# Side-chain changes in a minibinder against the Escherichia coli Derepression protein

We start with a minibinder of 79 residues that lays its first and third helices against a mostly helical surface of its target, the Derepression protein of Escherichia coli.

The target sequence: MANRKQQRARAEHLHIRSEINRRLFRATRVAQIMHINMLHERTHALSNRYCAAVFSYLAEDLAELQSLINQHR

The starting design: HTKVVLLLLKILDIVAELIYEHEDEREGEDPDDFIERIFDLAKEKVDEIVDGDEELEANREEIEEYMEILKEKFKIDAN

A model of the two together, with the target as the first chain:
């Protein structure tokens, strides 16, 4: 039977794993949308300013995700 | 318009999260209909943000146009 310390550690581990999965799903969707945008017709394309902001956001999100993984190896 | 750009980034986040939350509900649903439904839900959240802000309200047409562009991209991704 797990004690309170072990139960808390397990709960924290599951939360971190769930957070990693959620962030990875989001980053994957964003990357796929940007890929489709770059392949598409010039009409209805997202502006260069918006695309630059999205890539900056994605880079920050992935850097935070890497940090989260490193903290809980 | 910095505030508008930040909202457009948040819309991407909102839509992606809604898809994540509703993905298991897609059984038998046409992908285009699913994305339309997701964007209807996202619009409710966006309207709450825009209605409370004079700068965003002044740019509602641009925001809604970007949402239509994003919807098209998400439909392509879903198919």

Every structure and binding outcome here comes from computation, and none from experiment.

On the binder's first helix, Leu8, Leu9 and Leu12 gather around target Tyr50, Asp13 and Glu17 pair with target arginines, and Ile19 and Tyr20 meet target Phe25. The third helix runs from Tyr66, beside target Leu46, to Asp77, beside target Arg29. We compare each variant with the baseline, meaning the best design so far.

1. We begin by changing binder Ala16 to Glu and Asp77 to Asn. What this does to predicted binding, relative to the baseline, is reduce it. Ala16 only grazes target Phe25, Arg26 and Arg29, while Asp77 forms a salt bridge with that same Arg29. The variant cannot be placed reliably. Crowding at 16 or the lost charge at 77 could be responsible, and we cannot separate them.

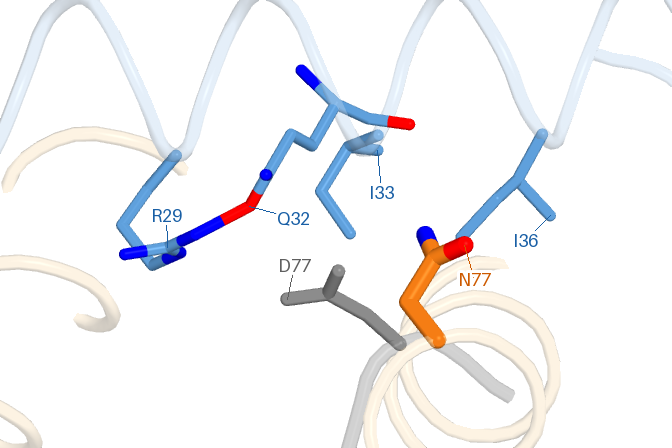
Asp77 to Asn, overlaid on the earlier pose, with the old side chain gray, the new one orange, and target Arg29, Gln32, Ile33 and Ile36 blue. Throughout, dashed lines are the polar contacts of just the one model drawn; some don't hold up in repeat predictions, and the text doesn't count them.

2. Next, binder Ile76 goes to Arg. The predicted affinity trails that of the baseline. This third-helix isoleucine rests against target Ile36 and His40, and with arginine no dependable arrangement emerges. A long, charged side chain is probably a poor substitute in a largely nonpolar contact.

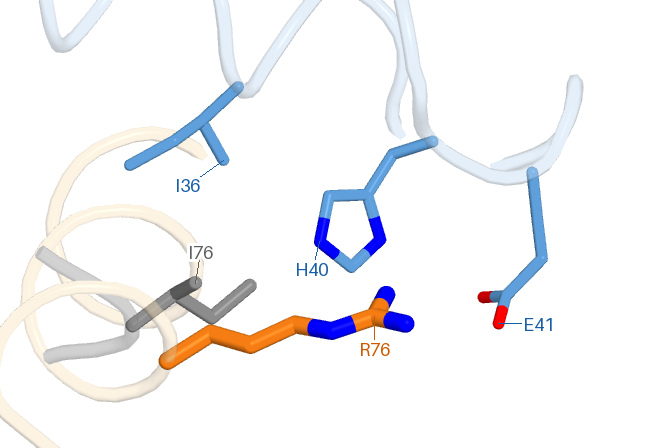
Ile76 to Arg, overlaid on the earlier pose, with target Ile36, His40 and Glu41.

3. Now we shorten binder Glu17 to Asp. In modelled binding, this variant is essentially unchanged. Glutamate lies along target Arg22 and pairs with its charge, while aspartate forms salt bridges with target Arg22 and Arg26. Either acid seems to suit this positive patch, and the baseline keeps Glu17.

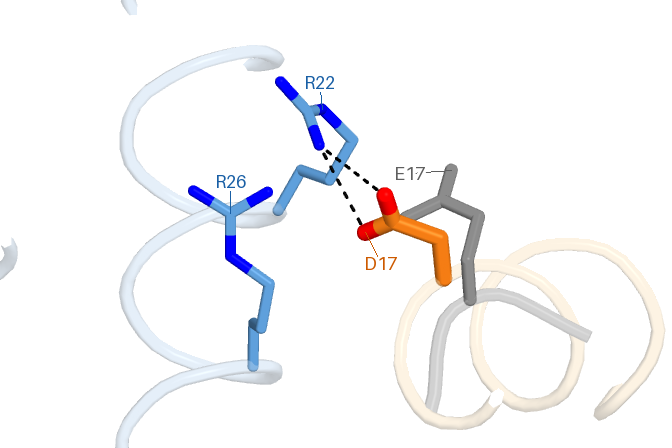
Glu17 to Asp, with target Arg22 and Arg26.

4. We change binder Tyr66 to Arg. Next to the baseline, this variant is predicted to bind worse. The tyrosine sits against target Leu46 and Tyr50 and hydrogen-bonds to target Ser47. The variant's position is uncertain, but we can infer that a charge is unwelcome beside those hydrophobic side chains.

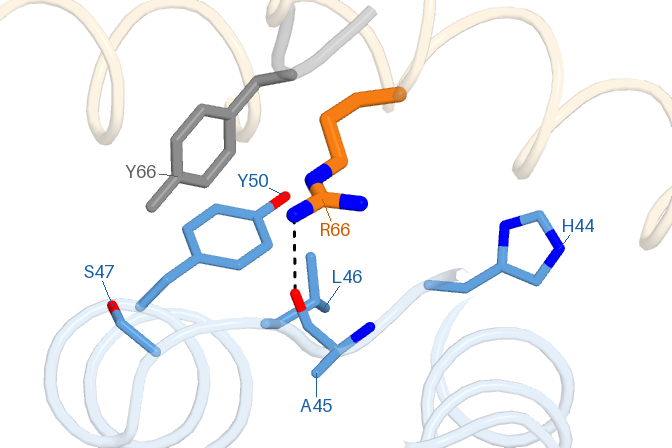
Tyr66 to Arg, with target His44, Leu46, Ser47 and Tyr50.

5. Here we change binder Tyr20 to Lys and Phe74 to Ile. What the pair does to computed binding is weaken it. In the baseline, Tyr20 covers target Arg22 and Phe25, and Phe74 touches target Ile33. The variant has no well-defined placement. Each helix loses an aromatic ring, and lysine brings positive charge toward an arginine, so either change could contribute.

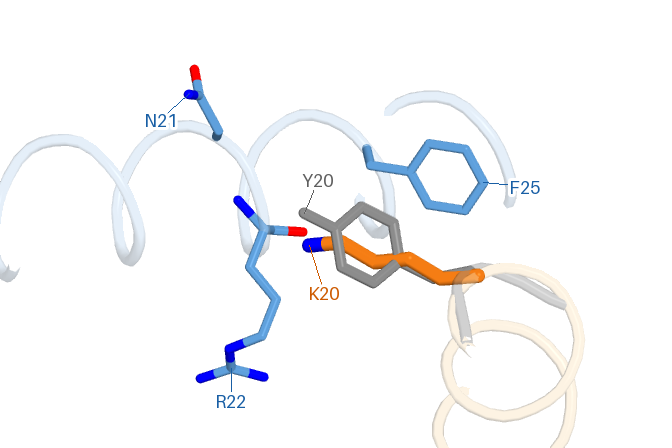
Tyr20 to Lys, overlaid on the earlier pose, with target Asn21, Arg22 and Phe25.

6. We change binder Phe74 to Val and Asp77 to Asn. The expected affinity falls short of the baseline's. Both original residues contact target Ile33 from the third helix, and Asp77 also reaches target Ile36 and Arg29. We have no trustworthy structure for the variant, so the cause may be the smaller side chain, the missing charge, or both.

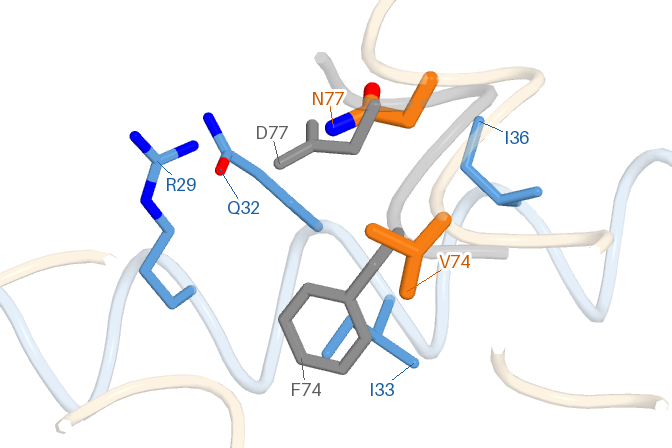
Phe74 to Val and Asp77 to Asn, with target Arg29, Gln32, Ile33 and Ile36.

7. Now binder Tyr20 goes to Asn. As for predicted binding, this variant is impaired. Tyrosine offers a broad ring to target Arg22 and Phe25, and with asparagine the binder finds no clear seat. A short, polar amide probably cannot cover the same surface.

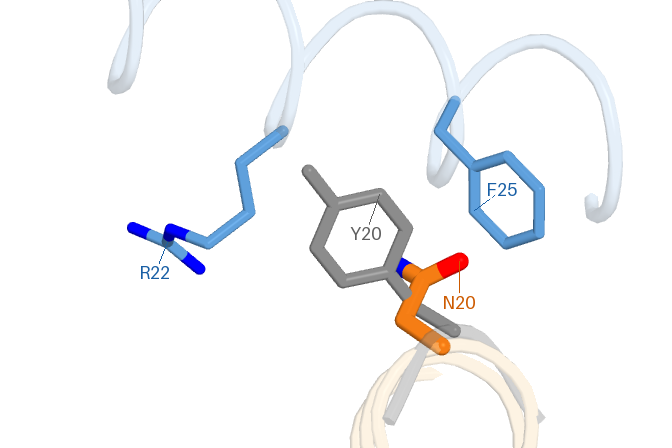
Tyr20 to Asn, overlaid on the earlier pose, with target Arg22 and Phe25.

8. We change binder Tyr66 to Leu. Next to the baseline, this variant is predicted to bind better. Leucine keeps the contact with target Tyr50 but gives up target Leu46 and the hydrogen bond to target Ser47. The first helix adjusts too: binder Val4 and Val5 now touch target Tyr50, and binder Leu8 loses its backbone hydrogen bond there while reaching target Val54. The smaller hydrophobic residue may let both helices settle around the target's ring. This becomes the baseline.

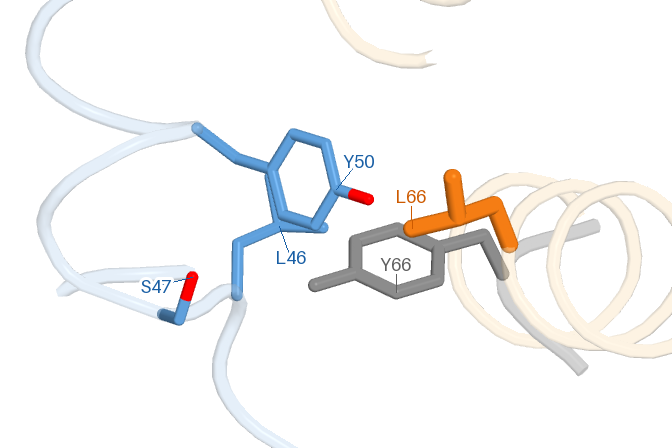
Tyr66 to Leu, with target Leu46, Ser47 and Tyr50.

9. Next we change binder Phe74 to Val on its own. What this does to predicted binding is reduce it sharply. The phenylalanine leans on target Ile33, and without it the complex is no longer modelled with confidence. Valine is also hydrophobic, so the likely problem is its shorter reach or its shape.

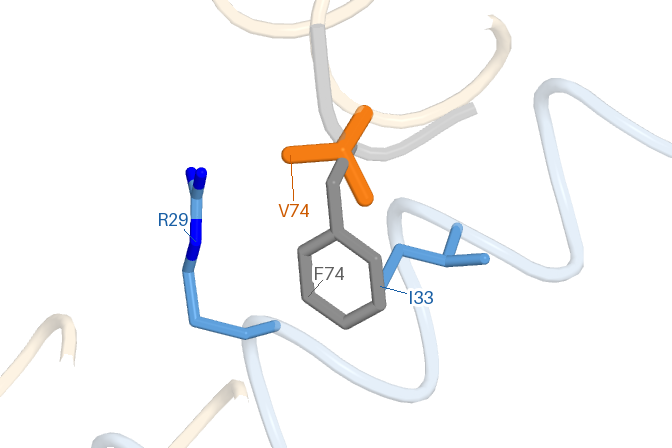
Phe74 to Val, with target Arg29 and Ile33.

10. At the same site, binder Phe74 goes to Ile. The computed affinity trails the baseline's by a wide margin. Again, no reliable placement shows what replaces the contact with target Ile33. Isoleucine is larger than valine, but both branch close to the backbone and lack a flat ring, which suggests that hydrophobicity alone is insufficient here.

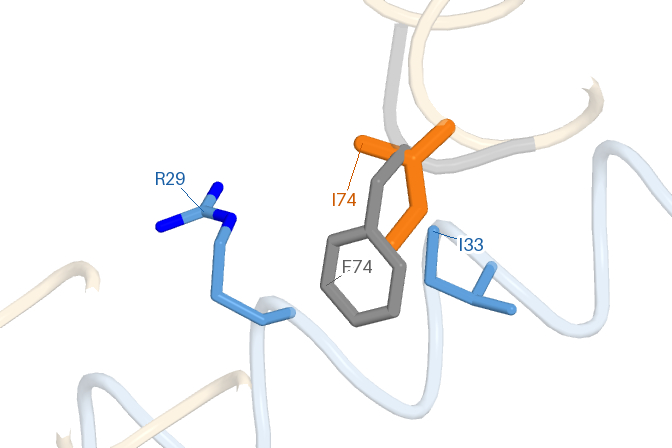
Phe74 to Ile, overlaid on the earlier pose, with target Arg29 and Ile33.

11. We change binder Val5 to Glu and Glu17 to Asp. In modelled binding, this variant is improved. Early in the first helix, Glu5 keeps valine's contact with target Tyr50, adds target Ala53, and forms a salt bridge with target Arg49. Binder Asp17 pairs with target Arg26 as well as Arg22. Better charge matching is a plausible reason. Asp17 alone made little difference earlier, but Glu5 is never tested alone, so the credit stays with the pair. Both enter the baseline.

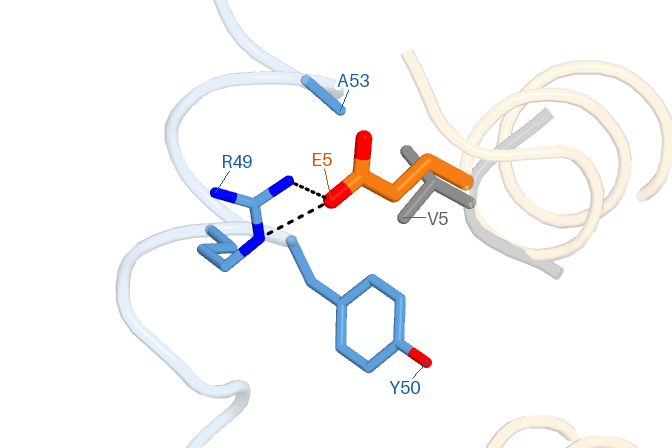
Val5 to Glu, with target Arg49, Tyr50 and Ala53.

12. Now we change binder Asp17 to Glu and Glu21 to Tyr. Next to the baseline, this variant is predicted to bind about equally well. Position 17 loses its salt bridges and makes no consistent contact, while position 21 trades a salt bridge with target Arg22 for a ring lying against it. Binder Asp13 also loses contacts. These losses do not explain the even result, and the baseline stands.

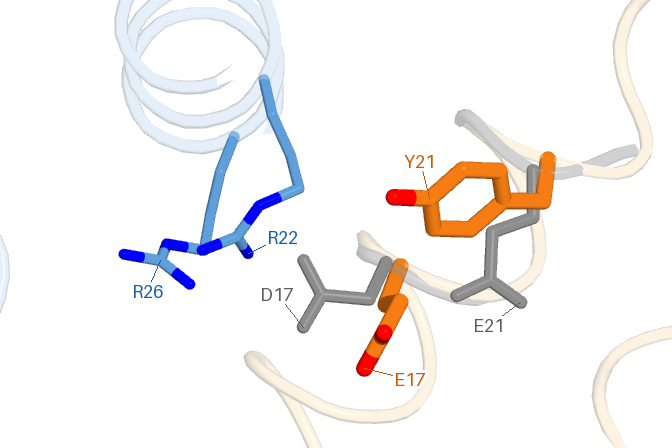
Asp17 to Glu and Glu21 to Tyr, with target Arg22 and Arg26.

13. We change binder Ala16 to Arg. What this does to expected binding is greatly reduce it. Alanine's methyl group tucks against target Arg26, and the arginine variant has no settled position. Charge repulsion may contribute. Since the earlier variant containing Glu16 also fared worse, limited room is another reasonable inference, although that variant carried a second change.

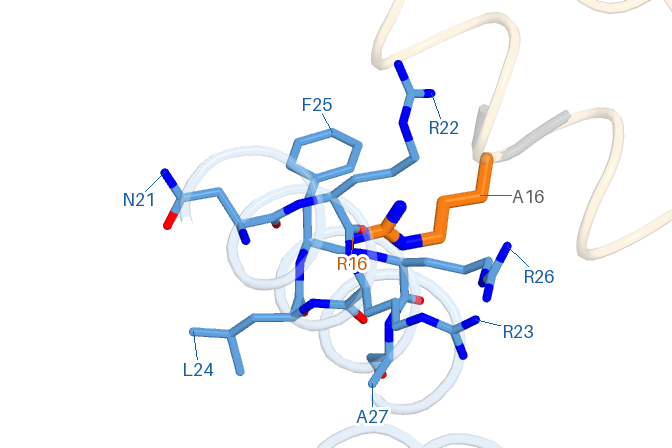
Ala16 to Arg, overlaid on the earlier pose, with target residues including Arg22, Phe25 and Arg26.

14. Next, binder Ile19 goes to Val. The predicted affinity roughly equals that of the baseline. Both side chains touch target Phe25 from the first helix, so isoleucine's extra carbon appears dispensable. The baseline keeps Ile19.

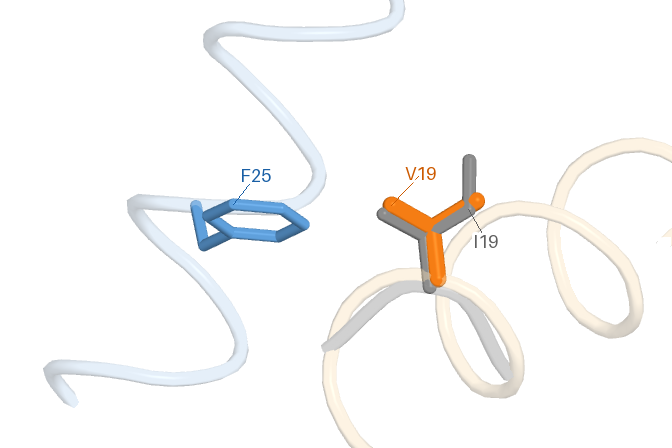
Ile19 to Val, with target Phe25.

15. We change binder Tyr20 to Phe. As for computed binding, this variant is about the same. Either ring lies against target Asn21, Arg22 and Phe25. Set beside the asparagine result, this suggests that the ring matters and the hydroxyl adds little. Tyr20 stays.

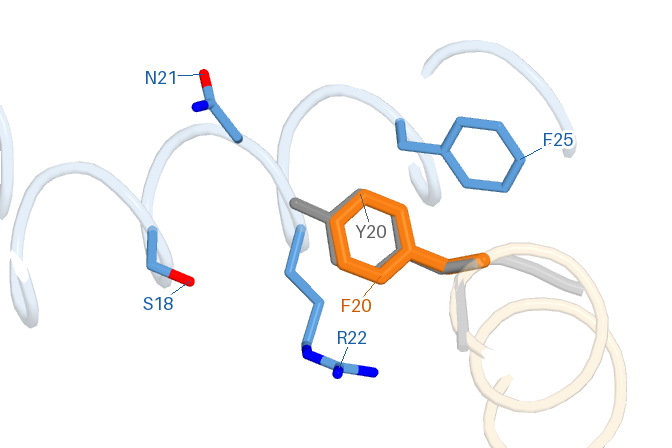
Tyr20 to Phe, with target Ser18, Asn21, Arg22 and Phe25.

16. We change binder Leu9 to Ala. Next to the baseline, this variant is predicted to bind better. Alanine gives up target Ala53 but still meets target Val54 and Tyr57. Elsewhere, binder His1, Glu5 and Leu12 gain close contact with target Ala52, Arg49 and Val30, respectively, while some interactions go, including the hydrogen bond from binder Asp13 to target Tyr57. A smaller side chain may let the first helix sit more comfortably. Ala9 is carried forward.

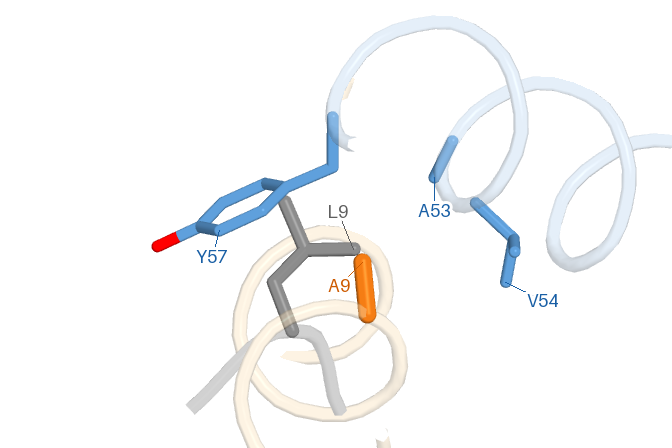
Leu9 to Ala, with target Ala53, Val54 and Tyr57.

The best design therefore combines Val5 to Glu, Leu9 to Ala, Glu17 to Asp and Tyr66 to Leu. It is predicted to bind far better than the start, and its interface is modelled with confidence.

Its sequence: HTKVELLLAKILDIVADLIYEHEDEREGEDPDDFIERIFDLAKEKVDEIVDGDEELEANREEIEELMEILKEKFKIDAN

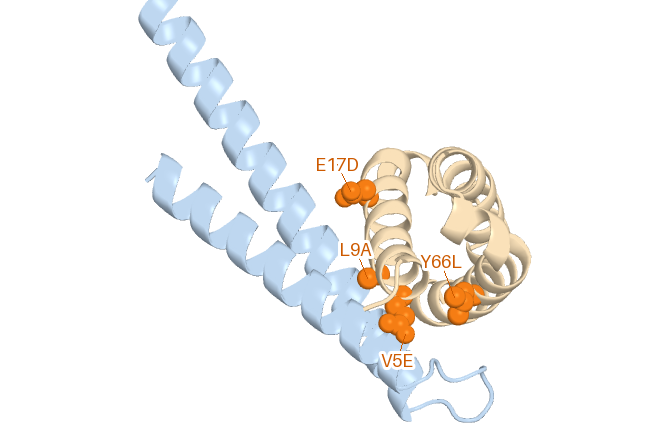
The whole final complex, with the target pale blue, the binder pale orange, and side chains that differ from the start as orange spheres.

So what does this target want from a binder? The predictions favor acids facing its arginines: binder Glu5 at target Arg49, Asp13 and Asp17 at the target's Arg22 and Arg26 patch, and Asp77 at target Arg29. No variant isolates the worth of any one of these charges, and position 17 accepts either acid.

They also favor hydrophobic side chains of the appropriate size. On the binder, that means phenylalanine at 74 against target Ile33, tyrosine or phenylalanine at 20 and isoleucine or valine at 19 against target Phe25, leucine at 66 against target Tyr50, and isoleucine at 76 against target Ile36. At binder positions 9 and 16, alanine fares best among the residues tried.

The predictions argue against arginine at binder positions 16, 66 and 76, a small polar residue at 20, and valine or isoleucine in place of the ring at 74.